How do you grip a surface that is part grease and part charge? This site on a Post-SET domain-containing protein from Solirubrobacterales mixes small alanines and larger hydrophobic residues with arginines and glutamates. A binder has to cover the nonpolar patches without stranding polar groups away from water.

Our candidate is a helical minibinder of 65 residues. Every structure and effect below comes from computer prediction, with no binding measured.

Target: MESRAERLALNEAAFRVANERAREWEERHQEMETELYLCECGDLSCPERIPLSREAYESVRSDSRRFFCAPGHQITDVETVIERHEHYVVVEKDPEVARLVTETDPRQP

Starting binder: DREDDIAAFMRRLIDFIRETFKRRGGDNDDDDEMIREFIRFAENAAENDGNPDEVFEKFFEFFSR

Computed backbone of the complex, before any changes:
Amino acid sequence: MESRAERLALNEAAFRVANERAREWEERHQEMETELYLCECGDLSCPERIPLSREAYESVRSDSRRFFCAPGHQITDVETVIERHEHYVVVEKDPEVARLVTETDPRQP
Amino acid sequence: DREDDIAAFMRRLIDFIRETFKRRGGDNDDDDEMIREFIRFAENAAENDGNPDEVFEKFFEFFSR
């Protein structure tokens, strides 16, 4: 039984997991040609791919509450836009779901 | 419909993983095993359960190891 805020956070965390697997693949093979990631918004059917540099991607991953999405895909009643860029925005989830997004973060023990 | 959304997500995930691994130039048994495990999981999730919460729990469990 989950709140709307938790459901949306789980959707975003699922996209994060997929992006983390792609990053691991590229790091293992040392490929630097394409850095297109899945849009990490709350819409599971979102088809968008987002160009991020490796540095920008790692900046987002430094905090379990941070996700990125296509401009306009953010849901401002459950997250706050903390960065705006030409092709994406970075959002920070509200503290209500901090435990949930930390527990589902592949980088957290 | 949450069940439809999860099925769409799993199909999109399969495509994304295939595209990422398609750029590979050589053989890698570990990557092949990961792709097979993921496809098997995604196909099971898309077909077997009607419970989206259980599918997501198993998804995160699978990728947390």

Substitutions always refer to the binder. Each step is built on, and compared with, the best design so far, called the current lead.

## Step 1: I6M+F59I

What happens when I6M+F59I exchanges hydrophobic side chains?

Prediction: The pair is expected to hurt, and no reliable pose emerges. In the lead, I6 only grazes target L44, while F59 rests on target A14 and V17. A shorter, branched isoleucine may cover that patch less well, though I6M could also contribute.

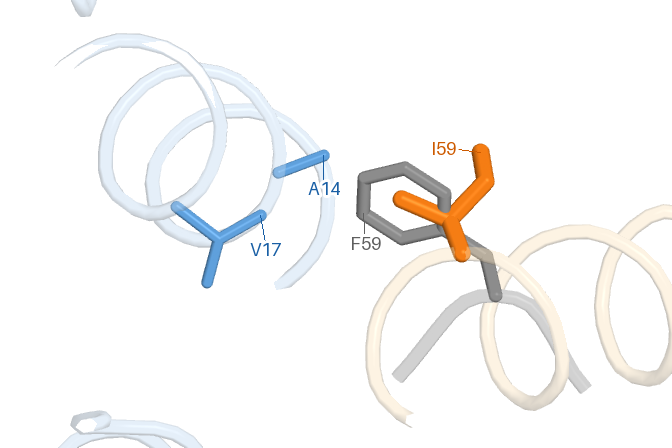
F59I beside target A14 and V17, with the old side chain gray, the new one orange and target residues blue. Only one of the repeated predictions is pictured each time, with dashes for its possible hydrogen bonds; the discussion ignores those that don't recur across predictions.

## Step 2: I6E+E19L+R24E

How does moving charges around with I6E+E19L+R24E play out?

Prediction: This is expected to hurt badly, leaving the binder's placement uncertain. E19L removes the acid that forms a salt bridge with target R49. I6E puts a charge near target L44, and R24E reverses the charge on a residue lying against target W25. Any of these could be costly.

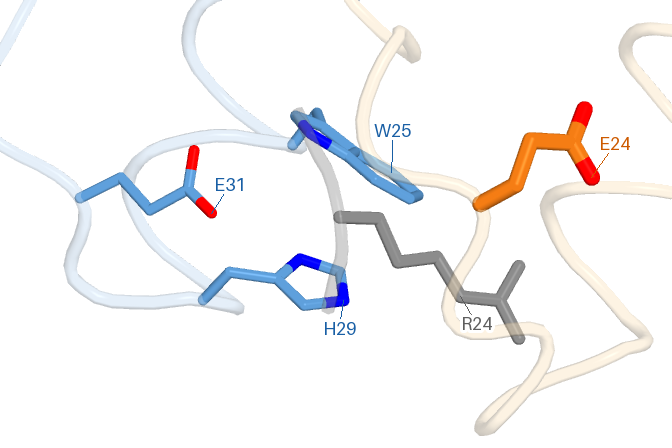
R24E, overlaid on the lead's pose, with target W25, H29 and E31.

## Step 3: L13M+F56D+F63Y

What does L13M+F56D+F63Y do?

Prediction: It is expected to hurt severely, with no dependable pose. L13 sits on target A18, F63 on target V17 and R21, and F56 across target L10, N11, A14 and L44. F56D is the chemical suspect, since burying an aspartate on a largely nonpolar surface means stripping away its water.

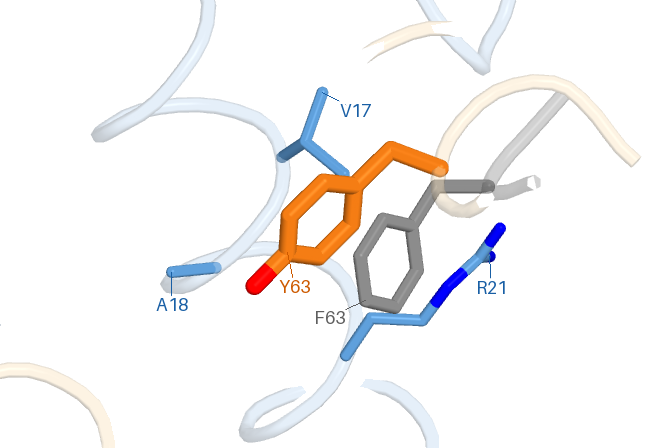
F63Y with target V17, A18 and R21.

## Step 4: F16M+D30L+R65L

How does the binder respond to F16M+D30L+R65L?

Prediction: Expect this to hurt a great deal, and the complex cannot be placed reliably. D30 has no lasting target contact and R65 just brushes target R21. F16, however, nestles among target A18, A22, L38 and R49, where a flexible methionine may be a poor stand-in for a broad ring.

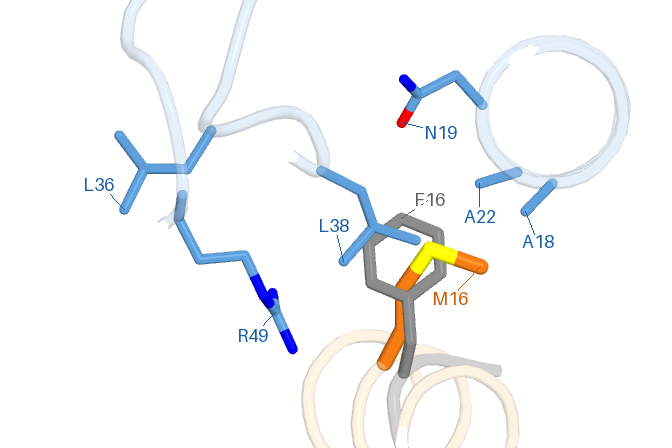
F16M among target A18, N19, A22, L36, L38 and R49.

## Step 5: R12Y+F63K

What comes of gaining one ring and giving up another with R12Y+F63K?

Prediction: The trade is expected to hurt heavily, and the pose becomes uncertain. In the lead, R12 lies along target S45 and C46 and hydrogen-bonds to the S45 backbone. Tyrosine may fit awkwardly there, or lysine may fail to replace F63's cover over target V17 and R21.

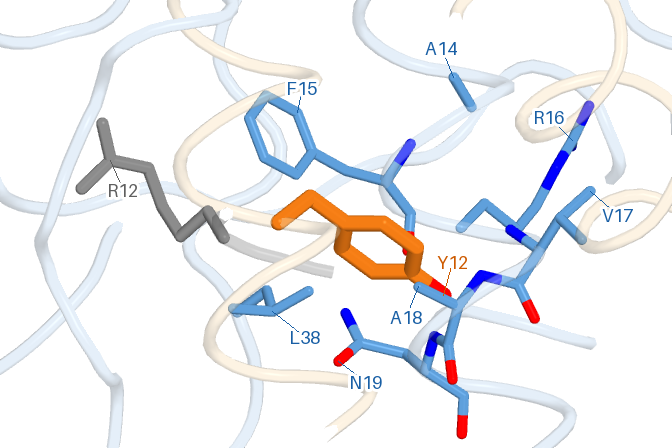
R12Y, overlaid on the lead's pose, near target A14, F15, A18, N19 and L38.

## Step 6: R12G+R24Q+F38H

What follows from R12G+R24Q+F38H?

Prediction: These substitutions are expected to help greatly, and all are carried into a new lead. G12 gives up the arginine's contacts with target S45 and C46 and only skims target R49. Q24 keeps target W25 and adds E26 and H29, with a backbone hydrogen bond to the latter. In the second helix, F38 had no stable target contact, whereas H38 lies against target R21 and W25 and hydrogen-bonds to R21.

Binder I17 and M34 also settle on target W25, and F16 reaches target Y37. Binder L13 leaves target A18, and D53 is no longer close to the like-charged target E2. The gain may come from enclosing the tryptophan more fully, but no single substitution can claim it.

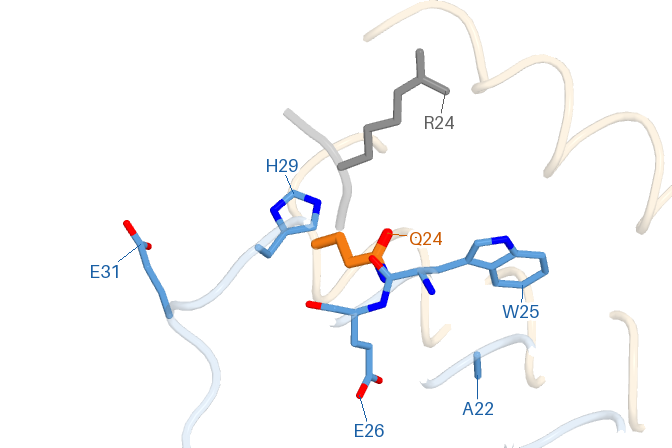
R24Q with target A22, W25, E26, H29 and E31.

## Step 7: A8S+S64A

Does swapping alanine and serine in A8S+S64A matter?

Prediction: The swap is expected to hurt. S8 touches target S45 just as A8 did, while A64 keeps a faint contact with target V17 and loses one with R21. Such small shifts do not explain the result.

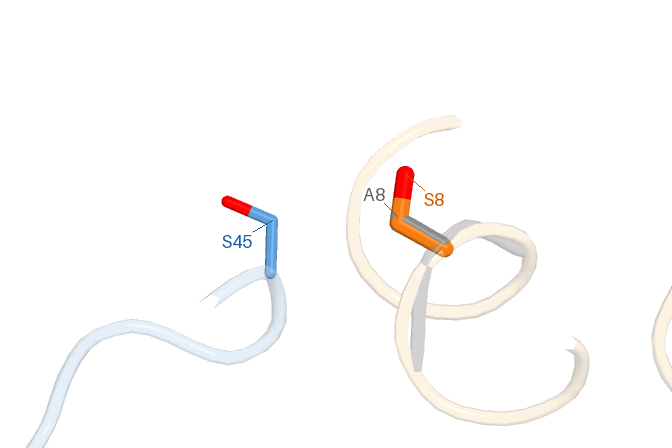
A8S beside target S45.

## Step 8: I17A+F59M

What is the effect of slimming side chains with I17A+F59M?

Prediction: A large setback, as the pair is expected to hurt badly. A17 no longer reaches target W25, and M59 keeps target A14 but loses V17. Binder H38 also slips off the tryptophan, although T20 moves onto it. Thinner hydrophobic cover at both patches is a plausible cause.

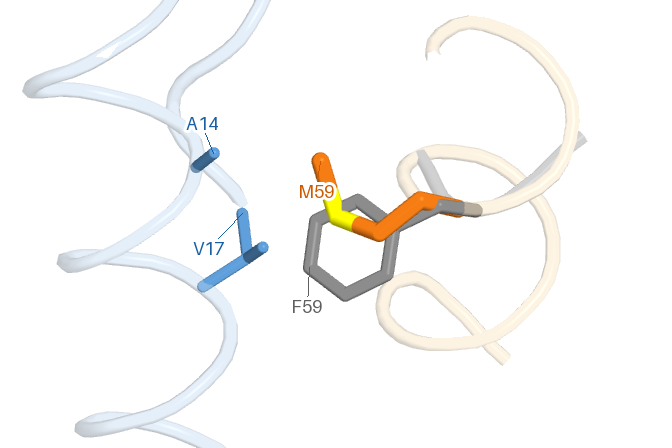
F59M with target A14 and V17.

## Step 9: Q24Y+F60K

Where does Q24Y+F60K take the design?

Prediction: It is expected to hurt. Y24 leaves target W25 but reaches M32 and hydrogen-bonds to E35, and binder D31 gains a salt bridge with target R28. Meanwhile, F60 had spanned target L10, A13, A14, V17 and T104, and K60 merely grazes V17 and T104. Binder F56 loses target L10 too. The lost nonpolar packing may outweigh the new polar contacts.

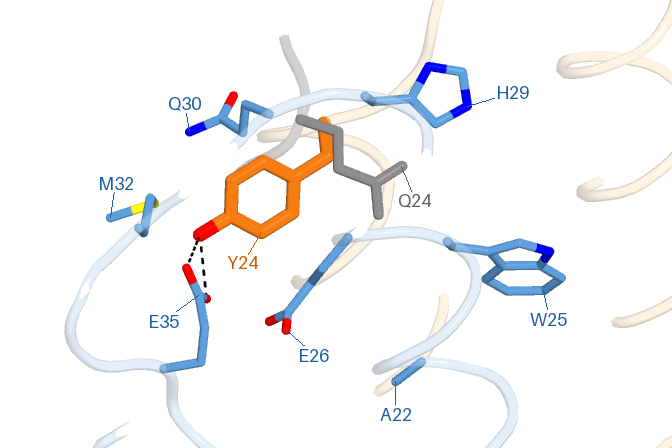
Q24Y with target W25, E26, H29, M32 and E35.

## Step 10: H38F+F63M

How does H38F+F63M, which restores the original residue at 38, compare?

Prediction: This combination is expected to hurt. F38 still touches target W25 but loses both the packing and the hydrogen bond with target R21. M63 preserves the contacts of F63, and binder L13 returns to target A18. That points toward the histidine's value, without isolating it.

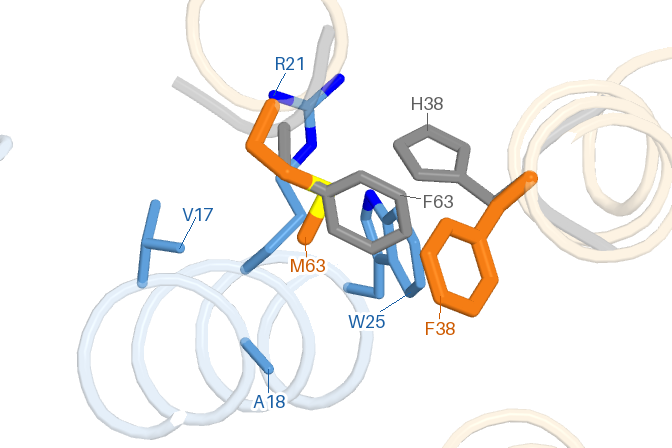
F63M and H38F with target V17, A18, R21 and W25.

## Step 11: F9M+R23Q

What about F9M+R23Q in the first helix?

Prediction: Together they are expected to hurt considerably. M9 touches target A14, F15 and L44, as F9 did. Q23 loses the arginine's salt bridge with target E26 and its packing on target M32. That is the visible loss, though methionine may also fill its spot less snugly.

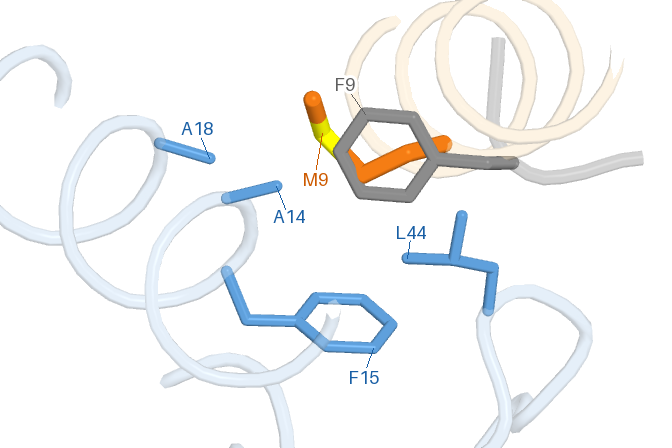
F9M with target A14, F15, A18 and L44.

## Step 12: T20L+M34S

What happens when T20L+M34S makes one position greasier and another more polar?

Prediction: The pair is expected to help, and the lead now carries both. T20 barely reached target A22, W25 and E26, while L20 packs against A22 and W25. S34 replaces methionine's packing on that tryptophan with a hydrogen bond. Binder Q24 also gains a hydrogen bond to target H29, and D31 a salt bridge with target R28. Tryptophan offers both a nonpolar face and a polar NH, and this pair may suit both.

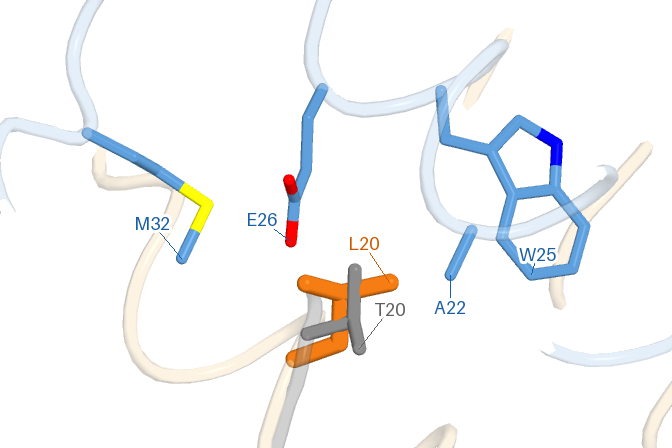
T20L with target A22, W25, E26 and M32.

## Step 13: F16M+F41H

How does this lead take F16M+F41H?

Prediction: It is expected to hurt sharply, with no trustworthy pose. F16 fills the space between target A22, Y37, L38 and R49, echoing step 4. F41 has no persistent target contact, but a polar histidine there might disturb the binder's own fold.

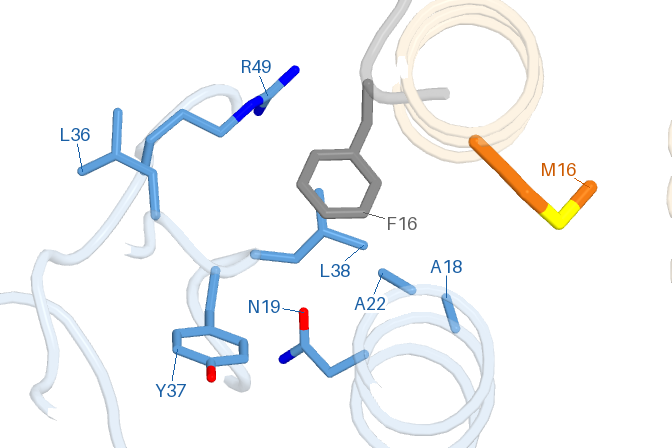
F16M, overlaid on the lead's pose, near target A22, Y37, L38 and R49.

## Step 14: R2Y+D30G+F41H

What does R2Y+D30G+F41H bring?

Prediction: This set is expected to hurt badly, and the pose is unresolved. Binder R2 lies against target R7, so tyrosine should remove a repulsion. Neither D30 nor F41 holds the target, so contacts explain little. Glycine can loosen a helix, and F41H recurs here without F16M, making the fold a possible culprit.

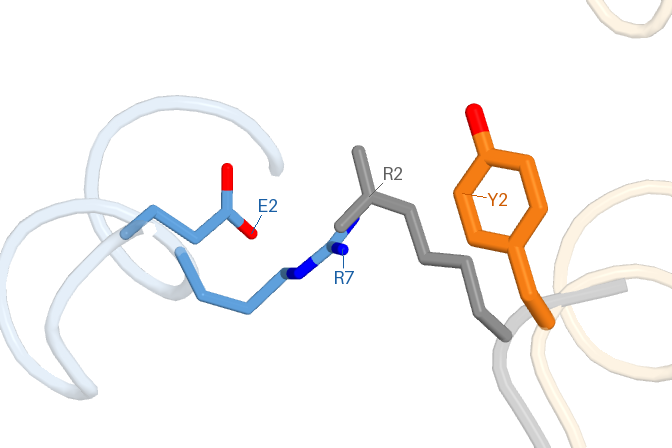
R2Y with target E2 and R7.

## Step 15: F16M+D30G+F41H

How do F16M+D30G+F41H behave together?

Prediction: They are expected to hurt greatly, again without a settled pose. The ring facing target A22, Y37, L38 and R49 is gone, and the other substitutions lie away from the interface. Adding D30G does not rescue the pair from step 13.

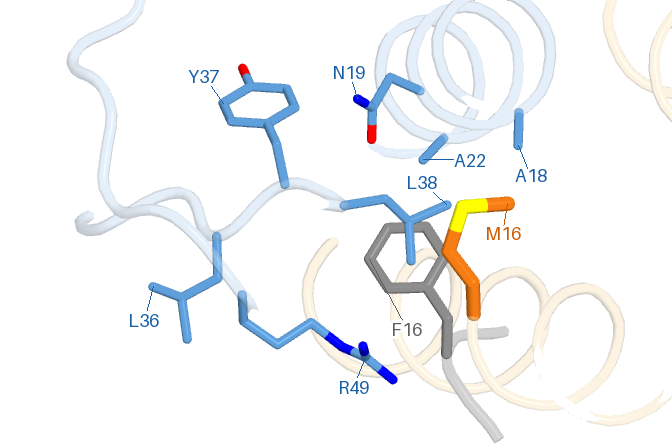
F16M, overlaid on the lead's pose, with target A18, A22, Y37, L38 and R49.

## Step 16: F16M+D27F+F41H

And what of F16M+D27F+F41H?

Prediction: This too is expected to hurt severely, leaving no credible pose. D27 is a loop residue with no regular target contact, and a ring there does not offset the other changes. F16M and F41H each appear only in poorly faring designs, but neither is tested alone.

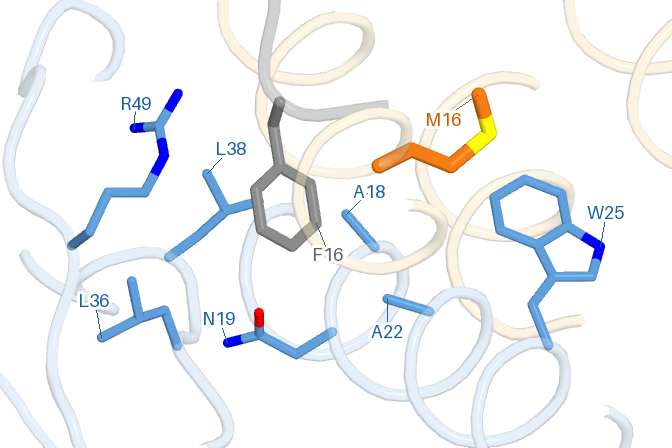
F16M, overlaid on the lead's pose, with target A18, A22, W25, L38 and R49.

## What this target wants

The best design comes from step 12 and carries R12G+T20L+R24Q+M34S+F38H. It is predicted to be far better than the start, with a confidently modelled interface.

Final binder: DREDDIAAFMRGLIDFIRELFKRQGGDNDDDDESIREHIRFAENAAENDGNPDEVFEKFFEFFSR

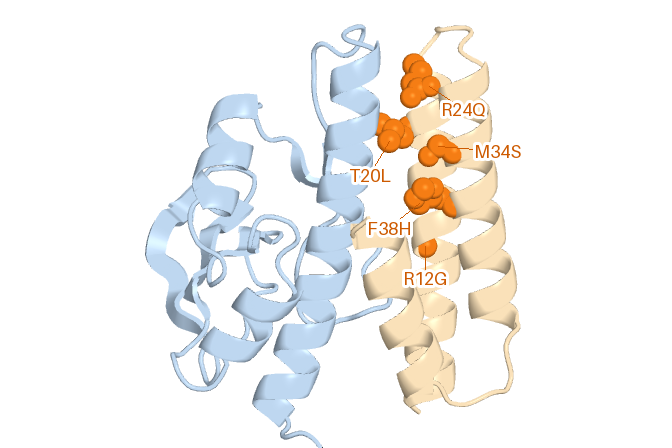
The final complex, with the target pale blue, the binder pale orange and side chains that differ from the start as orange spheres.

The predictions favor broad aromatic side chains over the target's nonpolar surface. Binder F9, F56, F59, F60 and F63 cover the stretch around target L10, A14, V17 and L44, while F16 fits beside target A22, Y37 and L38.

Around target W25, they favor mixed chemistry: hydrophobic I17 and L20 for packing, with S34 and H38 hydrogen-bonding to target W25 and R21, respectively. At the rim, binder Q24 hydrogen-bonds to target H29, and acidic E19 and D31 pair with target R49 and R28. Position 12 can do without a side chain.

The predictions argue against putting charges in place of the interface phenylalanines, trimming hydrophobic cover, or giving up the salt bridges of E19 and R23. Even residues away from the target, such as F41, call for caution. Because every step combines substitutions, these preferences are inferred from groups of changes.